The target is the bacterial flagellar assembly factor FliW.

Target sequence: MSDEATTIEDKTIRFPGGIPGFPQLERFVLVEVAPDSPFHELRSLDDPDVAMLVTVPWLFFPDYAPEIPEEDRVELGIERPEDATVFTTVSFDPDDENALILNLLGPFVVNVAERVGRQLVLADSDYPARARVELAAT

Starting nanobody, numbered sequentially along the chain: QVQLQESGGGLVQPGGSLRLSCAASGSDVAYSGVGWYRQAPGKQREPVAISPINLDIYYAEPVKGRFTISRDNAQNKVYLQMNSLKPEDTAVYYCWLFDYVKNRPSWGQGTQVTVSS

Predicted starting complex, target first:
Amino acid sequence: MSDEATTIEDKTIRFPGGIPGFPQLERFVLVEVAPDSPFHELRSLDDPDVAMLVTVPWLFFPDYAPEIPEEDRVELGIERPEDATVFTTVSFDPDDENALILNLLGPFVVNVAERVGRQLVLADSDYPARARVELAAT
Amino acid sequence: QVQLQESGGGLVQPGGSLRLSCAASGSDVAYSGVGWYRQAPGKQREPVAISPINLDIYYAEPVKGRFTISRDNAQNKVYLQMNSLKPEDTAVYYCWLFDYVKNRPSWGQGTQVTVSS
Repeated sequence: MSDEATTIEDKTIRFPGGIPGFPQLERFVLVEVAPDSPFHELRSLDDPDVAMLVTVPWLFFPDYAPEIPEEDRVELGIERPEDATVFTTVSFDPDDENALILNLLGPFVVNVAERVGRQLVLADSDYPARARVELAAT
Repeated sequence: QVQLQESGGGLVQPGGSLRLSCAASGSDVAYSGVGWYRQAPGKQREPVAISPINLDIYYAEPVKGRFTISRDNAQNKVYLQMNSLKPEDTAVYYCWLFDYVKNRPSWGQGTQVTVSS
């Protein structure tokens, strides 16, 4: 069975009020970067020039424990752990091709069933917006 | 409170198989992200297999097609089936669990896997 039958509407995630820095961009899709890659591209359907690389933060920071504010959980309709998915932006360190930079301060939280999400700013936490991790040597 | 107890490690020949088991208490595997990490001597701990809630299972590139993570929610256990083992798989393997209800991670004490002829 091919995945070609999946429509872009089935994959669209709405971010009411946009995301920080892009308040007008409310419709995004997650696009697989490569087969079995830990990385996805979060791409705007409203502005083709806006896309960002995202990943599951626990791959690189297994002790990451972002506290999602109750107001955000309620507004997103998250009542149980399986209602939500969490990811963060990731980039390569421009000065070191063997290092990644994750935004642990600003996680994306998505209600999977409702396909609605929000990028948080965990202003009261000590998490960095530019958390660096070196990839394992090969 | 949360405790993870690994078992199933040991010495195995290249090409052999092992099944690691992780018994969890104090957290419900059904409402947790679960995974396995490994650490070889002198190296940083690295992810092997991660099964988050509501996302596809991730396997590190060196183990794809050879290792399978699974869970048994009724027995509150997590497993790692390791097939076609290679000397480079030699490491201490750690069970990892992130309890989404309690919003905290937990680690097991580790179990040694040695692949040597």

All structures and binding effects described here come from a prediction model, not from laboratory experiments.

## Step 1: I53P

The starting nanobody is our first template, the best design so far. In its CDR2 loop, I53P replaces an isoleucine that rests against the target's E82. The variant is predicted to bind worse and is set aside. It has no reliable placement on FliW, perhaps because proline restricts the backbone in a way this version of the loop accommodates poorly.

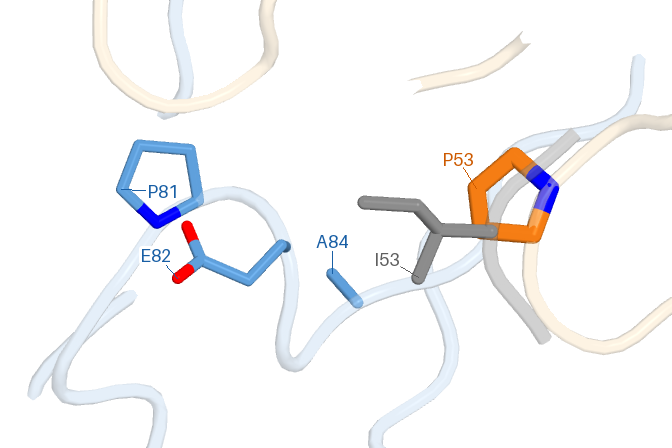
I53P near target P81, E82 and A84, with the old side chain gray, the new one orange and target residues blue. Throughout, dashed lines are the polar contacts of just the one model drawn; the discussion ignores those that don't recur across predictions.

## Step 2: I53Y

I53Y puts a large aromatic ring at the same spot beside target E82. Computed binding goes down sharply, and the template stays. The model cannot settle on a complex, so it is only a guess that the ring is too bulky here.

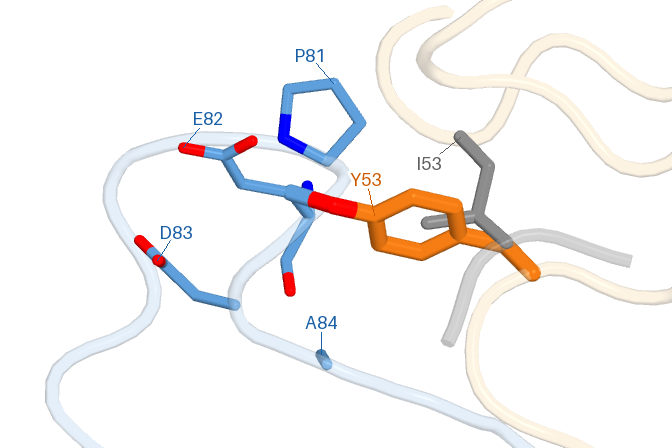
I53Y beside target P81, E82, D83 and A84.

## Step 3: V101T

In the binder's CDR3, V101T adds polarity to a side chain lying against target P81. Predicted binding is essentially unchanged, and the edit is not kept. Threonine only grazes P81, which suggests that snug hydrophobic packing here matters little.

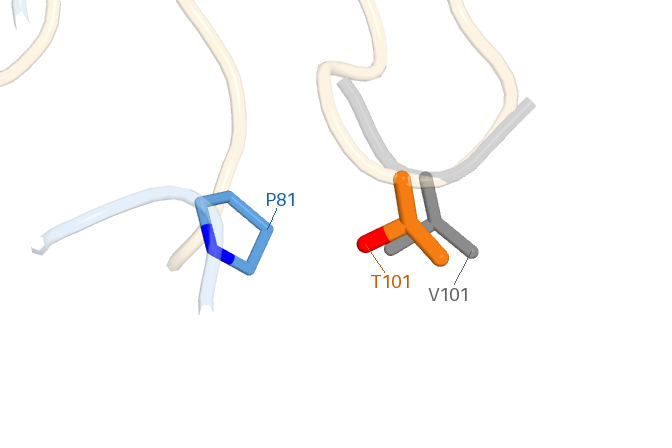
V101T next to target P81.

## Step 4: I50Y and P105Y

I50Y enlarges a CDR2 residue touching target L59, while P105Y replaces a CDR3 proline against target D63. The pair is strongly disfavored by the calculation and is dropped. No dependable binding arrangement emerges. Either tyrosine could crowd the interface, or the loop could miss its proline, but this step cannot separate those effects.

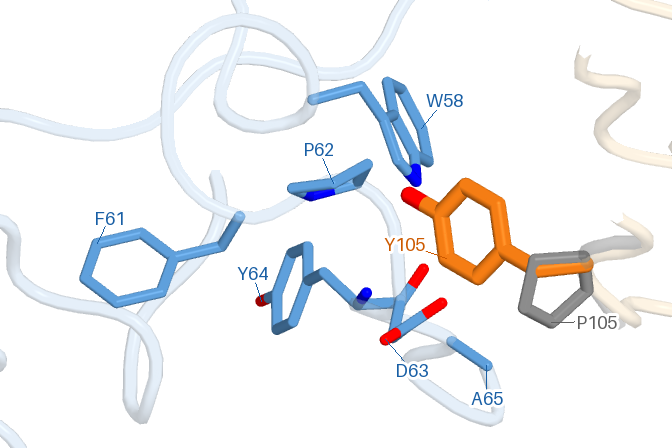
P105Y overlaid on the template's pose, near target W58 and F61 through A65.

## Step 5: Y31T and V101D

Y31T shrinks a CDR1 residue leaning on target E82, and V101D puts an acid where valine meets target P81. The result is a better predicted binder and becomes the template. Binder T31 just brushes P81 and E82, while D101 keeps the P81 contact. These contacts do not explain the gain, and neither edit can take the credit alone.

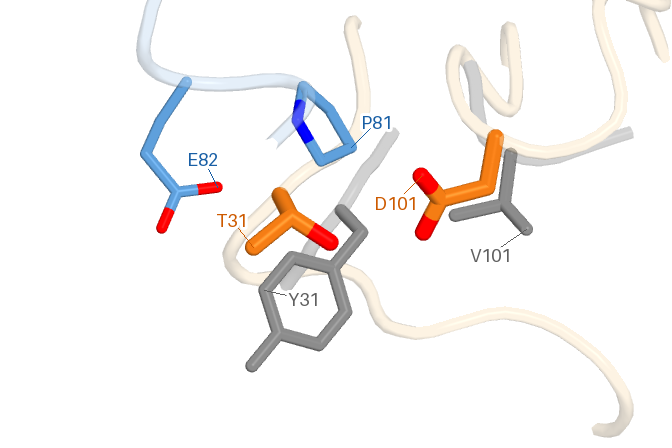
Y31T and V101D with target P81 and E82.

## Step 6: N103I

Binder N103 sits against target A65 and hydrogen-bonds to the backbone of A65 and P66. N103I gives it a branched hydrocarbon side chain. This is predicted to impair binding severely, so asparagine stays. The variant's pose is uncertain, but an isoleucine side chain cannot form hydrogen bonds, a likely part of the cost.

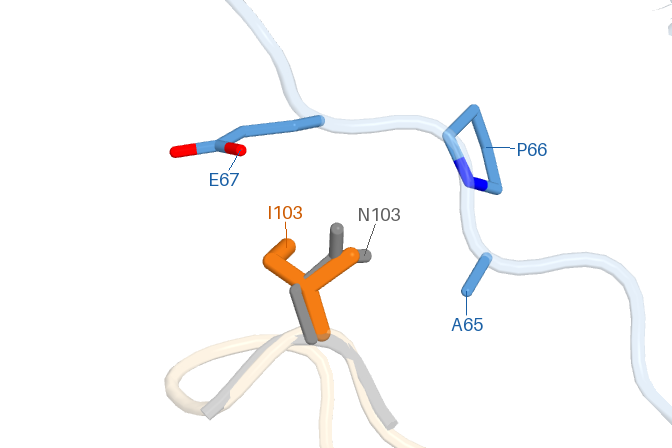
N103I beside target A65, P66 and E67.

## Step 7: P52L

P52L replaces a CDR2 proline that scarcely reaches target V56. Computed binding goes up substantially, making this the new template. Leucine nestles against target V56 and W58, probably covering hydrophobic surface that proline left open.

Other contacts shift too. Binder L55 now meets target T85, binder Y100 leaves W58, and binder N54 loses both its contact with target V112 and its hydrogen bond to the target's A84 backbone.

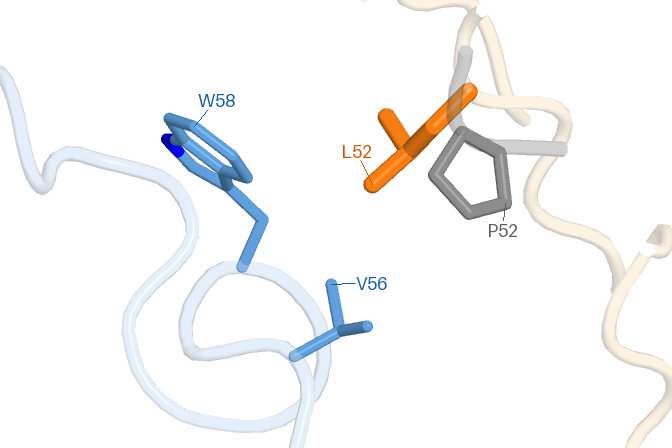
P52L with target V56 and W58.

## Step 8: I53L and N54G

I53L reshapes the side chain against target E82, and N54G removes an asparagine that hydrogen-bonds to the E82 backbone. The calculation has no real preference, so the template holds. Binder L53 still touches E82, while G54 makes no lasting target contact. The hydrogen bond seems dispensable, unless the leucine offsets its loss.

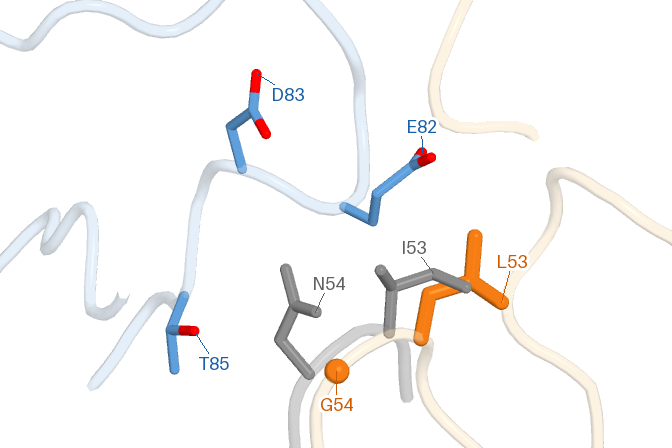
I53L and N54G near target E82, D83 and T85.

## Step 9: I53R and Y100N

I53R brings a positive charge to the contact with target E82, while Y100N removes a ring resting on target P81. This is a much poorer predicted binder, and both edits are discarded. Arginine could in principle pair with E82, but there is no trustworthy pose to show it. Its length, the lost ring or both may be responsible.

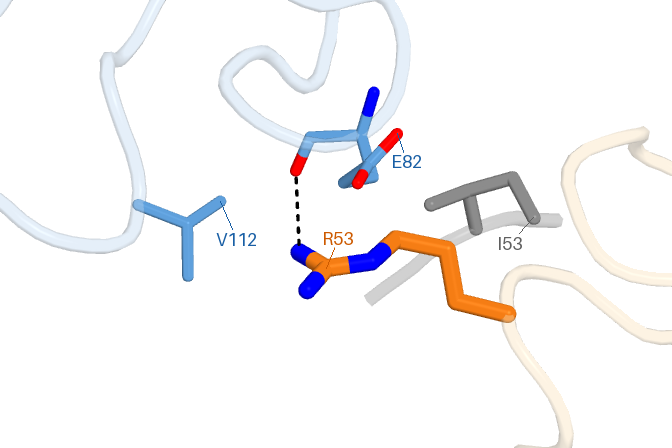
I53R with target E82 and V112.

## Step 10: D101E

D101E lengthens the binder's acid beside target P81 by one carbon. Computed binding stays about level, and aspartate is retained. Glutamate makes the same contact, adding to the impression from V101T that this position is tolerant.

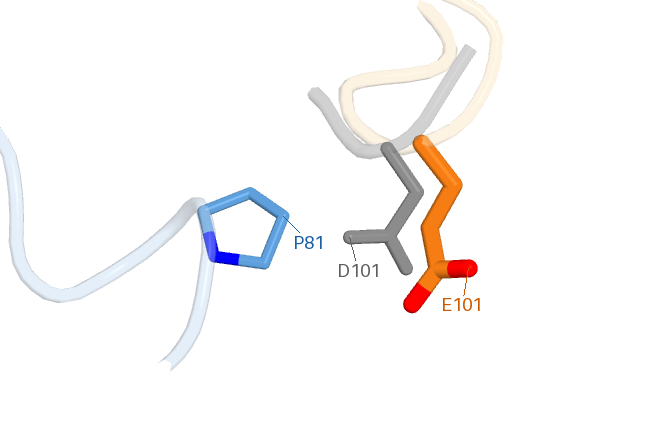
D101E next to target P81.

## Step 11: Y58D

The binder's Y58 lies across target P38 and L59, and Y58D trades its ring for a short acid. The variant is predicted to bind far worse and is not kept. Aspartate reaches P38 but not L59, and binder N54 loses its hydrogen bond to target E82. A charge probably suits this hydrophobic patch badly, and the shorter side chain covers less of it.

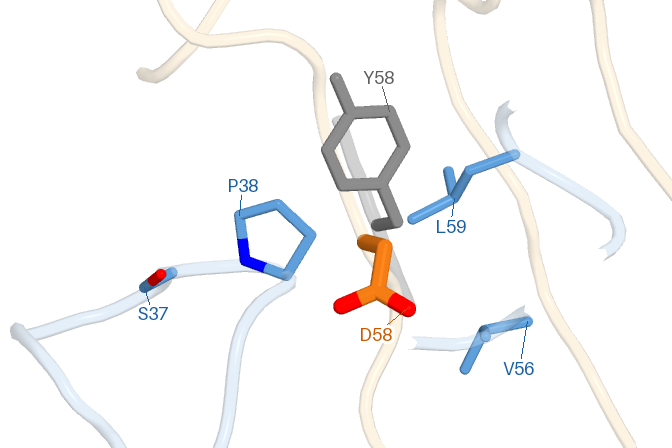
Y58D among target S37, P38, V56 and L59.

## Step 12: Y58L

Y58L puts a branched hydrophobic side chain in place of the same ring on target P38 and L59. The edit is disfavored by the calculation, so tyrosine remains. Leucine touches both residues and adds target V56, so the contacts alone do not explain the drop. Its shape may fit the patch less closely.

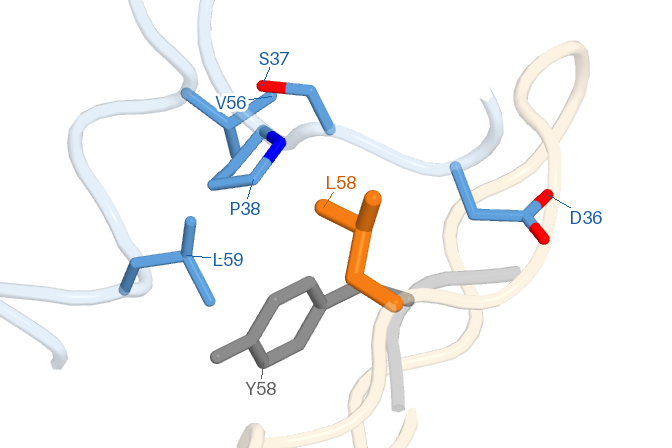
Y58L among target D36, S37, P38, V56 and L59.

## Step 13: P105L

P105L exchanges the binder proline against target D63 for leucine. Computed binding falls steeply, leaving the template unchanged. The model finds no convincing way to seat this variant. Proline may hold CDR3 in a useful shape, or the site may lack room for anything larger, and either would fit step 4.

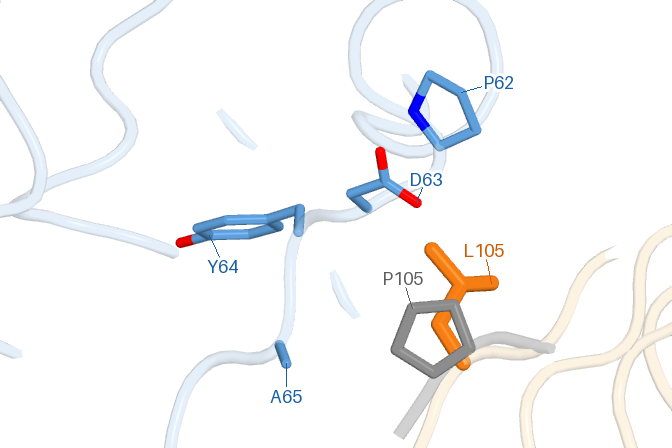
P105L overlaid on the template's pose, with target P62, D63, Y64 and A65.

## Step 14: I53L and P105L

Here I53L, at the contact with target E82, accompanies P105L, at the contact with target D63. Together they are predicted to impair binding greatly, and neither is kept. Again the pose is unresolved. P105L is the likelier cause, since it is damaging alone and I53L is tolerated alongside N54G.

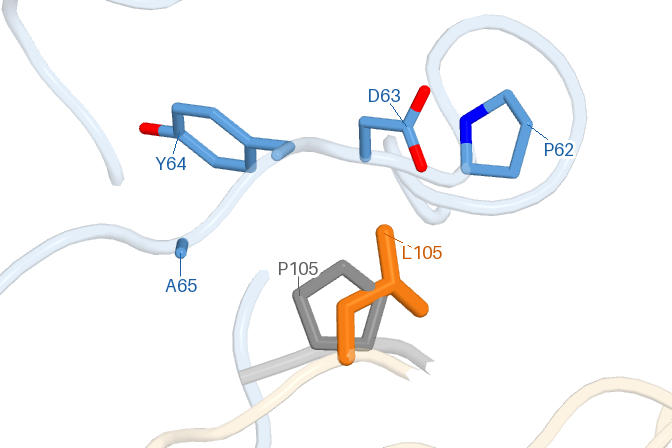
P105L from the paired edit, overlaid on the template's pose near target P62 through A65.

## Step 15: I53P

I53P again replaces the isoleucine against target E82, now in a template carrying Y31T, P52L and V101D. It is strongly favored by the calculation and joins the template. Proline keeps the E82 contact, while binder N54 gives up its hydrogen bond to the E82 backbone and regains target V112.

Why the reversal? In step 1, the edit creates consecutive prolines at binder positions 52 and 53. With leucine at 52, a single proline may instead steady a useful loop shape, although the other background edits could also contribute.

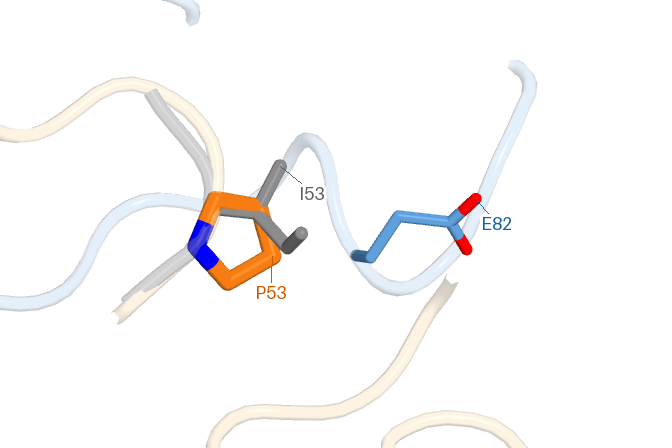
I53P beside target E82.

## Step 16: N103A

N103A trims away the binder amide that touches target A65 and hydrogen-bonds to the A65 and P66 backbone. The result is a poorer predicted binder and is set aside. Alanine touches target E67 instead, and both bonds disappear, which likely explains the decline and agrees with N103I. Elsewhere, binder W96 and Y100 lose their packing against target P62 and E82 respectively, while binder N54 recovers its E82 backbone bond.

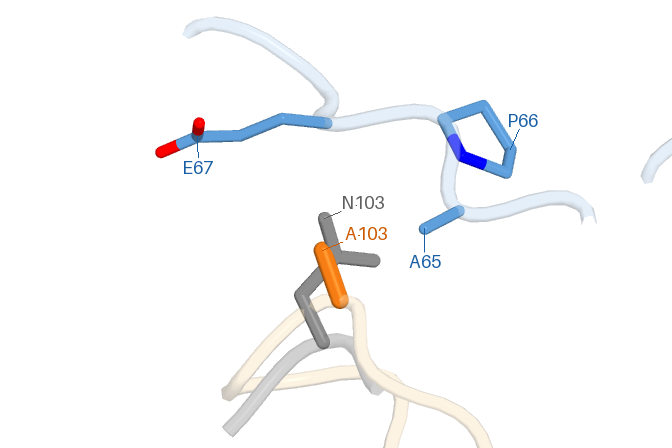
N103A beside target A65, P66 and E67.

## Step 17: L52F

L52F puts an aromatic ring where the binder's leucine now contacts target W58. The variant is predicted to bind much worse, so leucine stays. Phenylalanine reaches target V56 and W58, but binder T31 and Y100 lose target E82. Binder N54 also trades target V112 for the E82 backbone bond. The larger ring may fit locally at the expense of surrounding contacts.

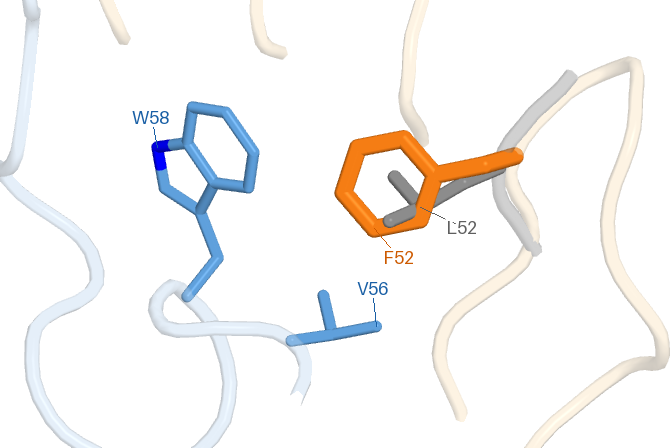
L52F with target V56 and W58.

## Step 18: Y58M

Y58M replaces the binder ring on target P38 and L59 with a flexible hydrophobic chain. Computed binding hardly moves, and the template keeps tyrosine. Methionine holds L59 and exchanges P38 for target V56. An aromatic ring thus seems optional, and methionine may adapt better than leucine, though the two are tried on different templates.

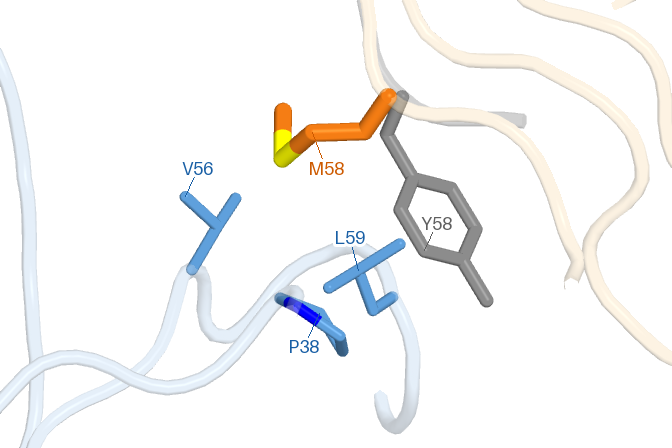
Y58M among target P38, V56 and L59.

## The final design

The best design carries Y31T, P52L, I53P and V101D. It is predicted to bind far better than the starting nanobody, with a confidently modelled interface.

Final sequence: QVQLQESGGGLVQPGGSLRLSCAASGSDVATSGVGWYRQAPGKQREPVAISLPNLDIYYAEPVKGRFTISRDNAQNKVYLQMNSLKPEDTAVYYCWLFDYDKNRPSWGQGTQVTVSS

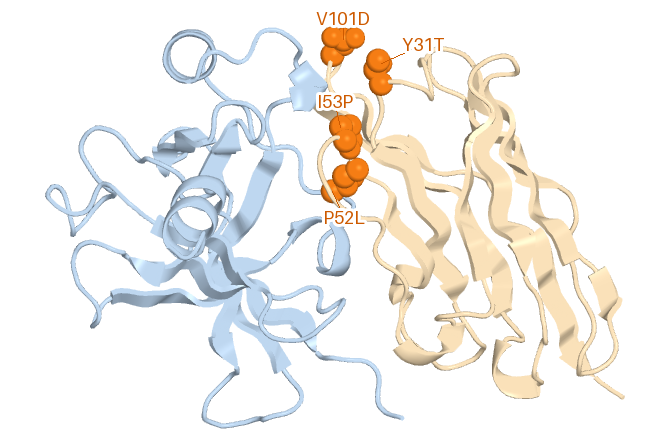
The final complex, with FliW pale blue, the nanobody pale orange and the side chains that differ from the start as orange spheres.

## What FliW wants from a binder

The predictions favor well-fitted hydrophobic cover for target W58, L59 and P62. Binder Y37, P47, I50, W96, F98 and W107 supply much of it, though none is edited alone. Binder position 52 does best with leucine, apparently because proline falls short and phenylalanine is too large. Binder position 58 accepts tyrosine or methionine, fares worse with leucine and much worse with aspartate.

The target's exposed backbone also offers hydrogen bonds, taken up by binder Y37, K64, W96 and N103. The calculation favors keeping asparagine at 103 to meet target A65 and P66.

Loop shape appears to matter as well. The predictions favor binder proline at 105, and at 53 in the background containing L52. Binder position 101 is forgiving, and its aspartate is favored together with T31. The calculations argue against tyrosine at 53, larger residues at 105 and back-to-back prolines at 52 and 53.